Side-chain swaps in a minibinder against a GNAT family N-acetyltransferase

The target is a GNAT family N-acetyltransferase with this sequence: MPDLVWDDVRDLFDPEVMGALPDVSVPGTSVADWQAVFDLVRSSGWPWEYLEGGVAGQLPPAAEVLARPDDADTAVLRVWPAPEVLMIFRPVSADEIAFDIDLRELQGQGGVDLLCAFLASVGRRLDKPVTMTAEGDYENPVLGFVPSADAVMLLADSRLN

The starting minibinder has this sequence: MKNIPIKIFVVDGRPYLSNKVIRAAREDAREAYRLFRRLSAHGDGTPEAIEELRELLERALNR

In silico complex, binder last:
């Protein structure tokens, strides 16, 4: 049984409504949480790529990535949970895990199912909410993984008037 | 007044920013950050697009 049904959430997956690159985040994280995400990605079977300054390499411990100087180019962890779907993590701060998704890659029930599964994978591993907002609309989450429900749920009803 | 050095490193059409610039832009330069994320994801950072990104970042962060 899918967490969300495409026909019910079409607008939340519409790049014209949300922006193509909505913001996905886990607030209140730690270095240990980042390490858990790195470990999840390594063990997932998902193809992935780690870059520093555009140069691919081995994925170091999260503590090393997060200790890089403020003026160093941001490290990037690219993850493909499916061949045409790219999730981009930028470990810029220990206390928030944020990643980019592209709604154009996530259309239809298949796209919704994949996004929900990815959010749940991260949220279960961290035992923390994982929320999505329209691009740049950080204070108004519209959906997210809710640990107590062990499911991705709509969150936007309190923000929609 | 903020004076954040705006250095944009480009590899294969993909811009890279420093951690400091990313953190500042996410809060204070949302239009620039949206352009950055698009160029970074698609690898279509032409010199013109990178200059637009730089101008947006400078205007918003360093006025």
């Amino acid at each position: 049984m899918p967490d969300l049904v495409w026909d019910d959430v079409r607008d939340l997956f519409d790049p014209e409504v949300m922006g193509a690159l909505p913001d996905v985040s886990v607030p209140g994280t730690s270095v240990a949480d980042w390490q858990a995400v790195f470990d999840l990605v390594r063990s997932s079977g998902w193809p992935w790529e780690y870059l520093e300054g555009g140069v691919a390499g081995q994925l170091p411990p999260a503590a090393e990535v997060l200790a890089r100087p403020d003026d160093a180019d941001t490290a990037v962890l690219r993850v493909w949970p499916a061949p045409e779907v790219l999730m981009i993590f930028r470990p810029v701060s220990a206390d928030e895990i944020a990643f980019d998704i592209d709604l154009r890659e996530l259309q239809g029930q298949g796209g919704v199912d994949l996004l929900c599964a990815f959010l749940a994978s991260v949220g279960r591993r961290l035992d923390k909410p994982v929320t999505m907002t329209a691009e740049g609309d950080y204070e108004n989450p519209v959906l997210g993984f809710v640990p107590s429900a062990d499911a991705v749920m709509l969150l936007a009803d309190s923000r929609l008037n | 007044m903020k004076n954040i050095p705006i250095k944009i490193f480009v590899v294969d059409g993909r811009p890279y920013l420093s951690n400091k610039v990313i953190r500042a832009a996410r809060e204070d330069a949302r239009e620039a950050y949206r352009l950055f994320r698009r160029l970074s994801a698609h690898g279509d950072g032409t010199p013109e697009a990178i200059e637009e990104l730089r101008e947006l970042l400078e205007r918003a962060l360093n006025r």

All structures and effects on binding described here are computed, so they are plausible estimates rather than measurements.

What happens when the binder takes two swaps in its first helix, Asn19 to Gln and Arg26 to Ala? Asn19 hydrogen-bonds to the target's Asp70, Ala72 and Thr74, while Arg26 forms a salt bridge with the target's Glu96. The variant is predicted to bind far more weakly, so the starting design remains the template, the best design so far and the basis for the next variant. No reliable binding arrangement emerges. A longer amide may fit the target's loop poorly, or the lost charge may matter, but the two cannot be separated.

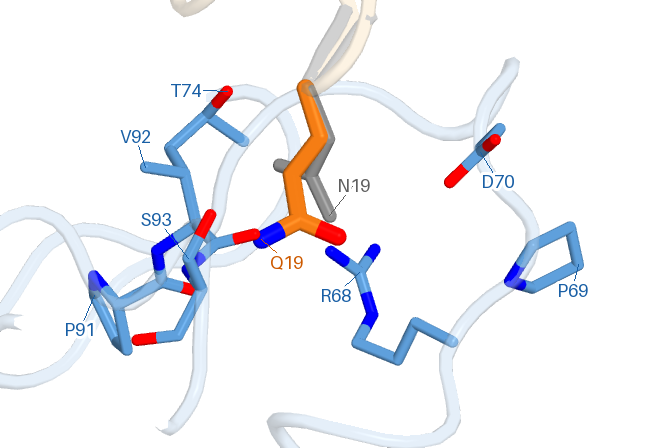
Asn19 to Gln, laid onto the earlier design's pose, with the old side chain gray, the new one orange, and target residues including Asp70, Thr74 and Val92 blue. Each close-up shows one of several predicted models, with close polar atoms joined by dashes; the text follows the consensus of the predictions, so the two can differ.

How does the binder respond to swapping Arg37 to Leu in its second helix? The arginine forms salt bridges with the target's Asp23, Asp100 and Glu135 and hydrogen-bonds to the target backbone at Leu21 and Pro22. The calculation disfavors this swap, and it is dropped. The binder can no longer be placed with confidence, probably because leucine offers this acidic cluster neither a positive charge nor a side-chain hydrogen bond.

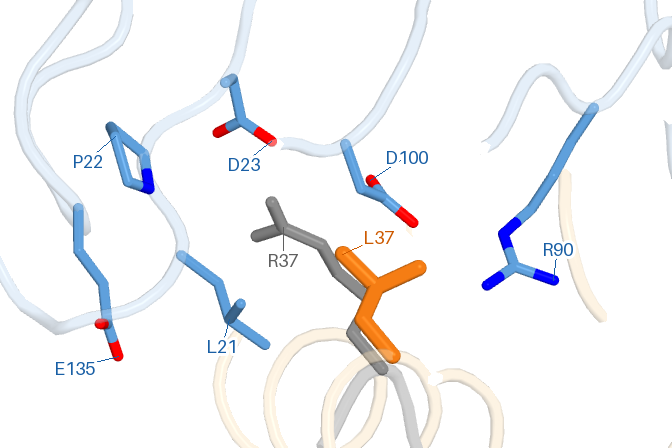
Arg37 to Leu, among the target's Asp23, Asp100 and Glu135.

What does Val11 to Ser do in the binder's first strand, where valine rests against the target's Gly54? This variant is predicted to bind much more tightly and becomes the template. Serine only grazes Gly54. Elsewhere, binder Ile22 gains contact with target Thr74, while binder Asn19 gives up some of its hold on the same loop. A smaller, polar side chain may let the strand settle more comfortably, though the contacts do not explain so large a gain.

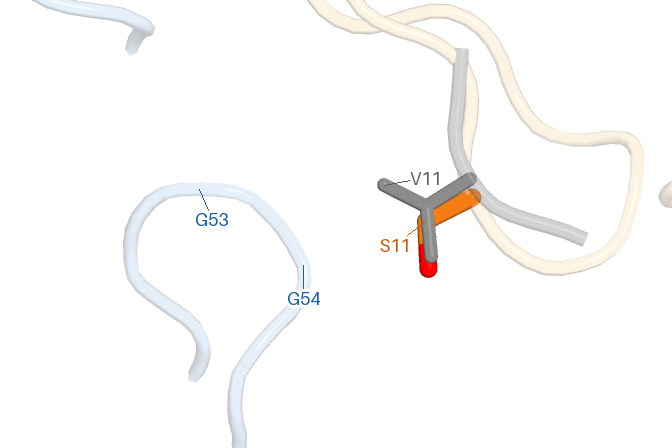
Val11 to Ser, beside the target's Gly53 and Gly54.

What follows from Arg23 to Tyr in the binder's first helix? The arginine pairs with the target's Asp70, and it both lies against the target's Val92 and hydrogen-bonds to that residue's backbone. The swap is predicted to be strongly deleterious and is not kept. Tyrosine retains only the packing on Val92, and binder Tyr16 loses contact with target Asp73. The missing polar bonds need not be the cause, since a bulky, rigid ring may simply fit badly here.

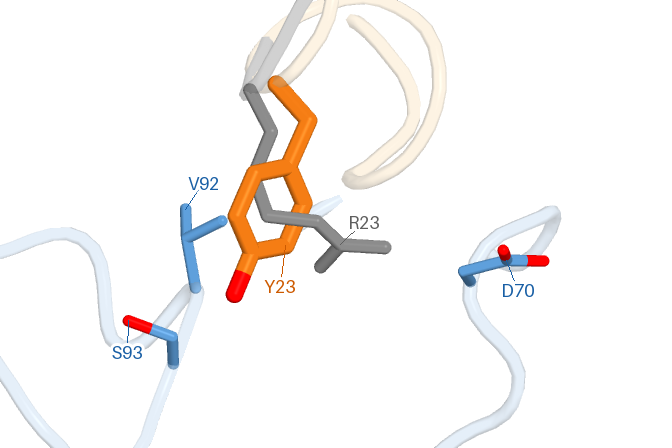
Arg23 to Tyr, near the target's Asp70, Val92 and Ser93.

How does Asn19 to Tyr fare at the start of that helix? In the template, this asparagine hydrogen-bonds to the target's Asp70 and Thr74 and touches its Val92. Binding is predicted to be weaker, so the template stands. The tyrosine makes new hydrogen bonds to the target's Arg68, Ala72 and Ala75, but those to Thr74 disappear, as does the bond from binder Arg26 to target Tyr138. The compact asparagine's fit with Thr74 seems to be worth more than a wider spread of contacts.

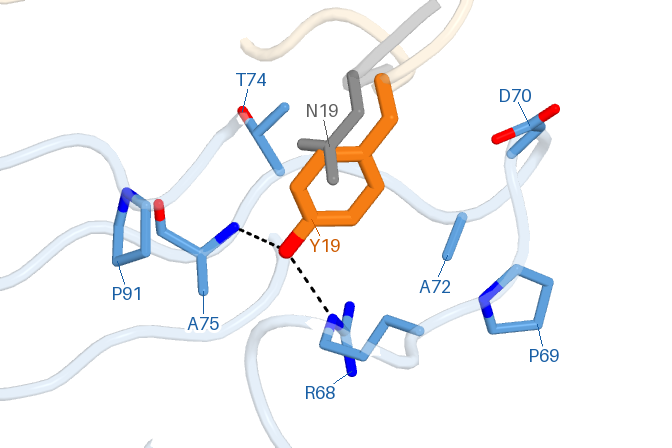
Asn19 to Tyr, with the target's Arg68, Asp70, Thr74 and Ala75.

What if the binder takes Ser11 to His together with Leu17 to Lys? Ser11 lies just within reach of the target's Gly54, and Leu17, in the loop before the first helix, bonds through its backbone to the target's Thr74. The pair is strongly disfavored by the calculation and set aside. The modelled complex is too uncertain to interpret. Renewed bulk at position 11 or a new charge in the loop could each be responsible.

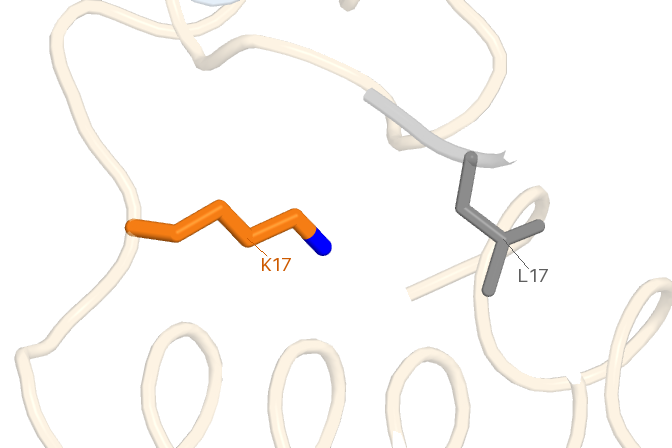
Leu17 to Lys, laid onto the earlier design's pose, with no target residue close enough to be drawn.

What comes of combining Ser18 to Ala with Arg37 to Gly? The binder's loop residue Ser18 touches target Asp71, while its Arg37 pairs with target Asp23 and Asp100. The variant is predicted to bind far more weakly and goes no further. It finds no dependable position on the target. Glycine removes the charge facing the acidic cluster and tends to destabilize helices, which makes it a likely cause, although the alanine may contribute.

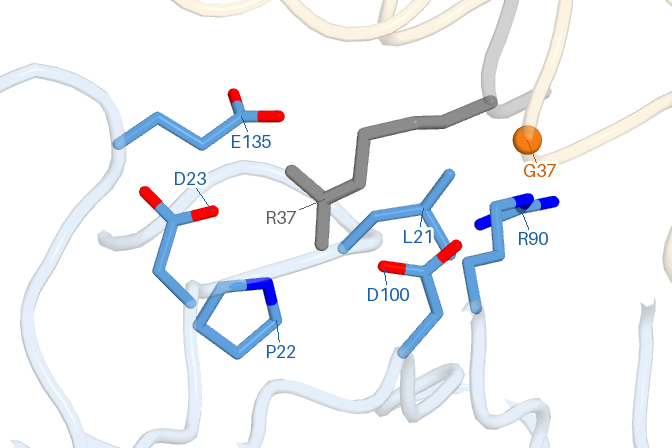
Arg37 to Gly, with the target's Leu21, Asp23, Asp100 and Glu135.

How does Arg23 to Tyr behave alongside Phe36 to Gln? Binder Arg23 engages the target's Asp70 and Val92, and Phe36, in the binder's second helix, lies against the target's Arg90. Together the swaps are predicted to be highly deleterious, and neither is retained. No trustworthy contacts can be read. Because the tyrosine is already strongly disfavored alone, this variant says little about glutamine at position 36.

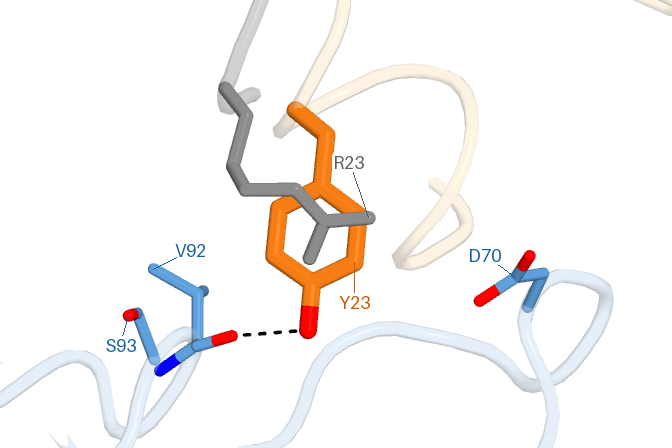
Arg23 to Tyr, shown with the target's Asp70, Val92 and Ser93.

What is the effect of Lys20 to Asp in the binder's first helix plus Arg34 to Lys in its second? Lys20 touches target Asp70 and shares a backbone hydrogen bond with it, while Arg34 forms a salt bridge with target Glu135. The combination is predicted to be about neutral, leaving the template unchanged. Asp20 keeps the backbone bond, which needs no particular side chain, and Lys34 still touches Glu135 without the salt bridge. That bridge may be dispensable, or new bonds from binder Asn19 to target Pro69 and Ala72 may offset its loss.

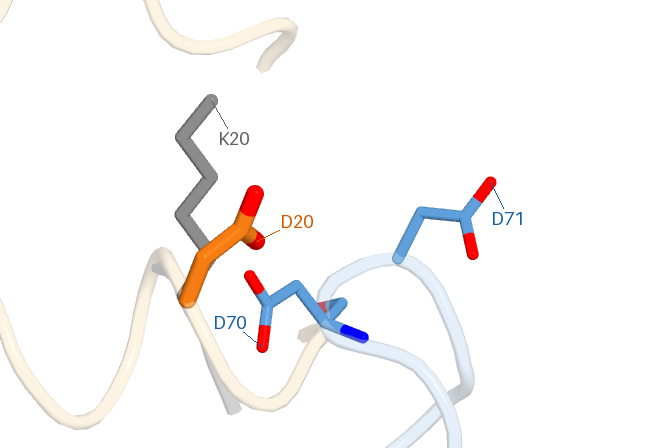
Lys20 to Asp, next to the target's Asp70 and Asp71.

What about Lys20 to Glu with Arg37 to Lys? Binder Lys20 sits against the target's Asp70, and binder Arg37 reaches the target's Leu21, Pro22, Asp23 and Asp100. The calculation favors this variant, which becomes the template. Glu20 preserves the backbone bond to Asp70 despite their like charges. Lys37 forms salt bridges with target Asp23 and Glu135 and no longer has arginine's close approach to the positive target Arg90. Binder Ser18 and Asn19 also gain hydrogen bonds to target Thr74 and Pro69, respectively. Lysine may satisfy the acidic cluster with less repulsion, but neither swap is tested alone.

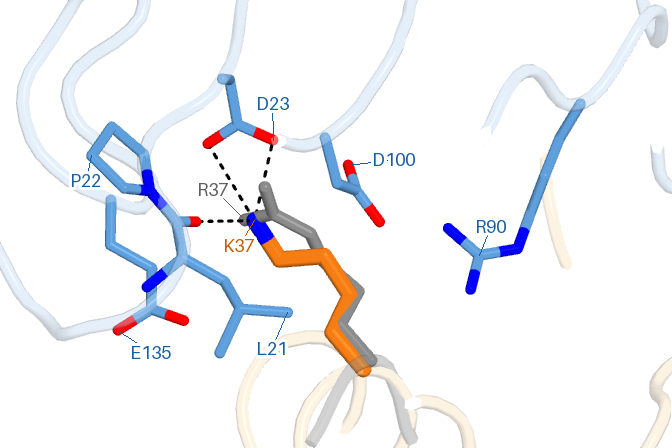
Arg37 to Lys, among the target's Asp23, Arg90, Asp100 and Glu135.

How is binding affected by Arg30 to Asn in the binder's second helix? The arginine hydrogen-bonds to the backbone of target Gly136, rests on target Tyr138 and pairs with target Glu139. The variant is predicted to bind more weakly and is discarded. Asparagine only brushes Gly136 and Tyr138, and binder Arg26 loses its bond to Tyr138. Engaging this target loop appears to take a long, positive side chain.

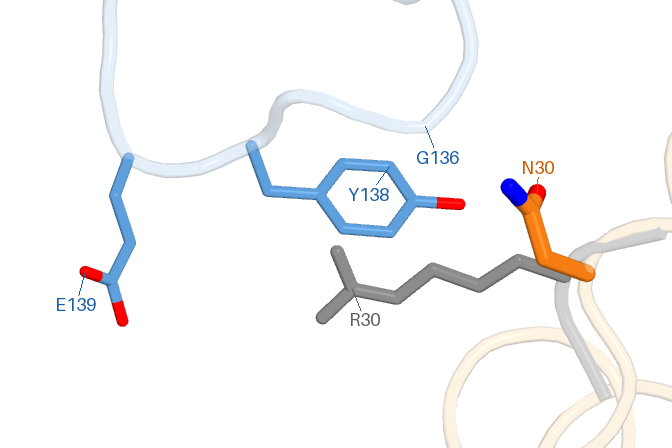
Arg30 to Asn, facing the target's Gly136, Tyr138 and Glu139.

What results from Tyr16 to Gln together with Phe36 to Trp? Tyr16, in the binder's second strand, covers the target's Gly54 and Val76, while binder Phe36 meets the target's Arg90. The pair is predicted to be deleterious, and the template is unchanged. Trp36 still contacts Arg90. Gln16 touches target Gly53 and hydrogen-bonds to the Gly54 backbone but leaves Val76, and binder Leu17 and Ser18 each lose a bond to target Thr74. The missing aromatic surface may loosen this region, though tryptophan could share the blame.

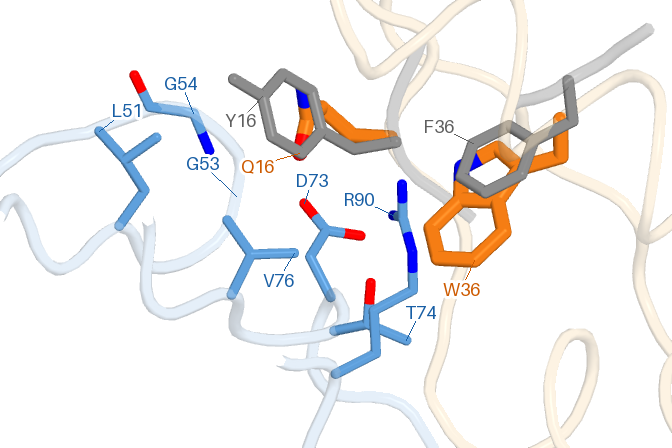
Tyr16 to Gln and Phe36 to Trp, with the target's Gly53, Gly54, Val76 and Arg90.

And if Tyr16 to Gln is paired with Glu20 to Thr? The binder's tyrosine lies on target Gly54 and Val76, and its glutamate sits close to target Asp70. This variant is disfavored by the calculation and is not carried forward. Thr20 removes the like-charge pairing and adds a hydrogen bond to the Asp70 backbone, yet Gln16 again loses Val76. The shared swap points to the tyrosine ring as useful, although neither variant isolates it.

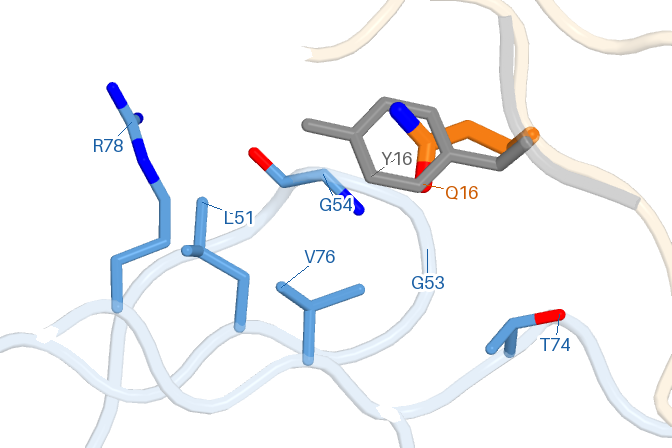
Tyr16 to Gln, near the target's Leu51, Gly53, Gly54 and Val76.

What do Phe9 to Thr and His42 to Asp do together? Phe9, in the binder's first strand, touches target Gly53, and His42, in its second helix, hydrogen-bonds to target Arg104. The swaps are predicted to be beneficial, and both enter the template. Thr9 hydrogen-bonds to target Asp73, while Asp42 forms a salt bridge with Arg104 despite lying near target Asp102. Each new side chain finds a suitable polar partner, so either or both may account for the gain.

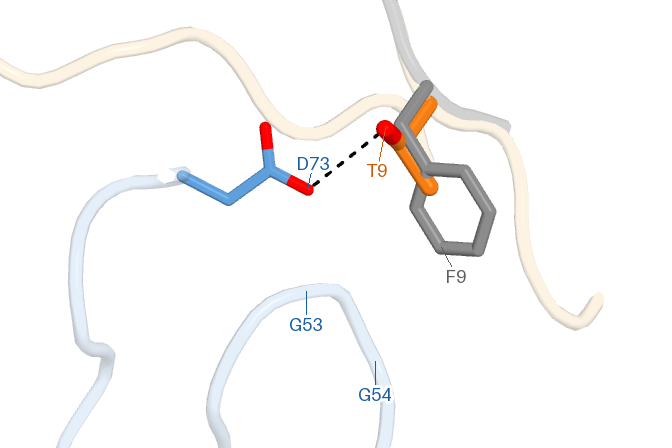
Phe9 to Thr, with the target's Gly53, Gly54 and Asp73.

How does the binder fare with Ser18 to Glu and Phe36 to Leu? Ser18 touches target Asp71 and bonds through its backbone to target Thr74, while Phe36 leans on target Arg90. Much weaker binding is predicted, so the template stays. The binder's placement is too doubtful to show new contacts. Glutamate could be repelled by the target's Asp70, Asp71 and Asp73, and leucine lacks the flat aromatic face that suits an arginine neighbor.

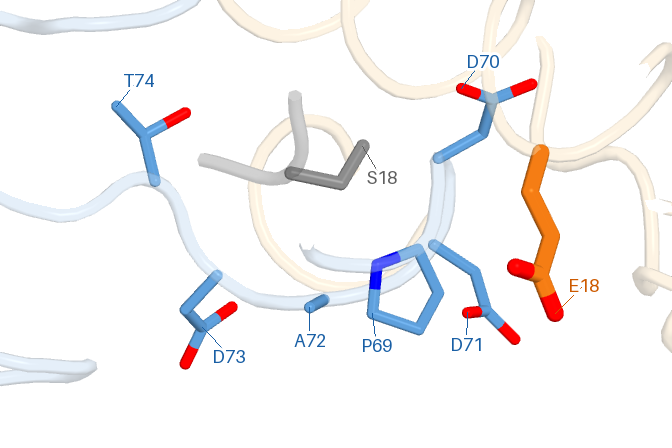
Ser18 to Glu, laid onto the earlier design's pose, beside the target's Asp70, Asp71, Asp73 and Thr74.

What happens with Arg26 to Phe and Asp42 to Gln, one in each binder helix? The old residues form salt bridges with the target's Glu96 and Arg104, respectively. The calculation strongly disfavors the pair, and it is dropped. Phe26 lies against target Tyr138, Gln42 scarcely reaches Arg104, and both bridges vanish, along with the one from binder Lys37 to target Glu135. Losing charge pairs at separate sites probably costs more than the ring's packing returns.

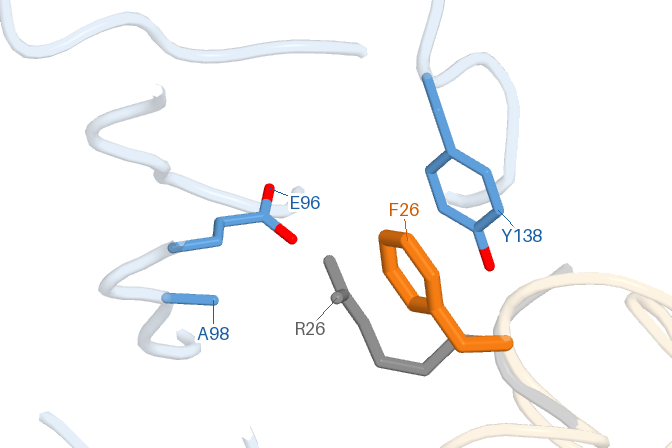
Arg26 to Phe, near the target's Glu96, Ala98 and Tyr138.

What if charges in the binder's first helix are reversed by Arg23 to Glu and Arg26 to Asp? These arginines pair with the target's Asp70 and Glu96, respectively. The variant is predicted to bind more weakly and is not adopted. Glu23 keeps contact with target Val92 but puts a negative charge beside Asp70, while Asp26 loses Glu96 and adds a hydrogen bond to target Tyr138. Acids probably suit this acidic surface poorly, though each swap's share is unknown.

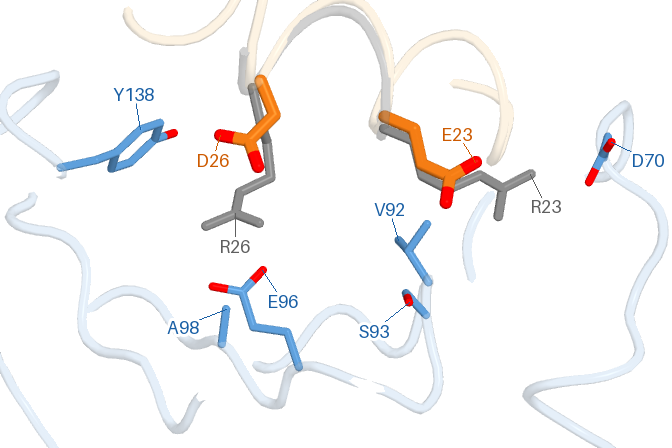
Arg23 to Glu and Arg26 to Asp, with the target's Asp70, Val92, Glu96 and Tyr138.

How does Arg23 to Ile compare with the template, in which this binder arginine bonds to the target's Asp70 and Val92? The swap is predicted to be roughly neutral, and the template is retained. Isoleucine keeps only the packing on Val92, just as tyrosine does. The arginine's polar bonds therefore seem replaceable, and tyrosine's penalty more likely comes from its size or shape.

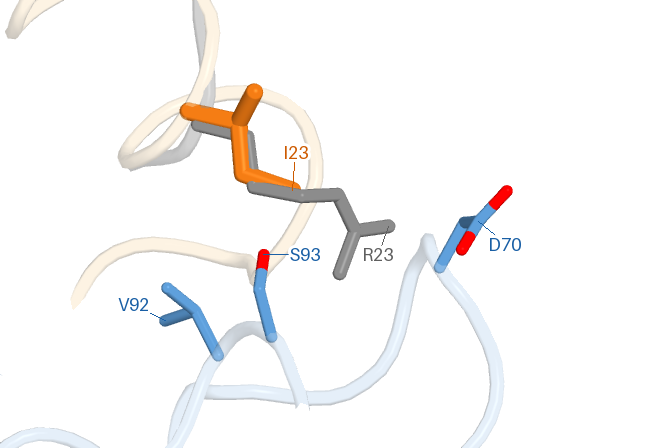
Arg23 to Ile, beside the target's Asp70, Val92 and Ser93.

The best design overall carries Phe9 to Thr, Val11 to Ser, Lys20 to Glu, Arg37 to Lys and His42 to Asp. It has a confidently modelled interface and is predicted to bind far more tightly than the starting design.

Its sequence is: MKNIPIKITVSDGRPYLSNEVIRAAREDAREAYRLFKRLSADGDGTPEAIEELRELLERALNR

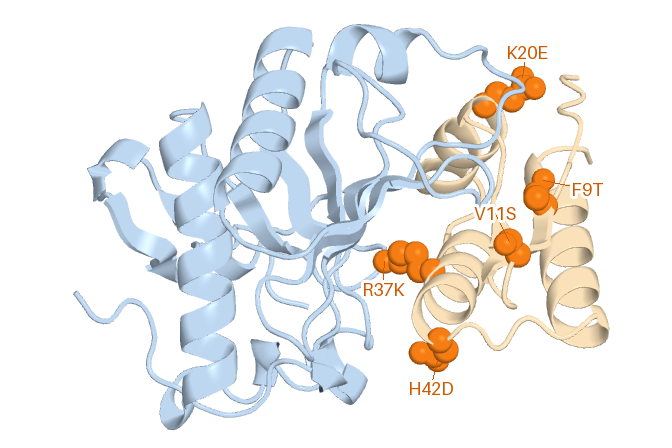
The whole final complex, with the target pale blue, the binder pale orange and the side chains that differ from the start as orange spheres.

Against this largely acidic site, the predictions favor positive side chains along the binder's helices: Arg26 for target Glu96, Arg30 for target Tyr138 and Glu139, and Lys37 for target Asp23 and Glu135. They also favor hydrogen bonds from binder residues 17 to 20 to the target loop spanning Pro69 to Thr74. Most of these involve backbone, and binder position 20 tolerates either charge, but position 19 does best with a compact asparagine.

Elsewhere on the binder, the calculation prefers a small, polar serine at position 11, the clearest gain from a single swap. Position 23 accepts arginine or isoleucine against target Val92. Evidence from paired swaps, which is less certain, supports aromatic Tyr16 and Phe36 against target Val76 and Arg90, and Thr9 and Asp42 as partners for target Asp73 and Arg104.

The predictions argue against tyrosine at binder positions 19 and 23, a short neutral residue at 30 and loss of the positive charge at 37. More tentatively, they disfavor removing Arg26 or placing an acid at position 18, beside the target's aspartate-rich loop.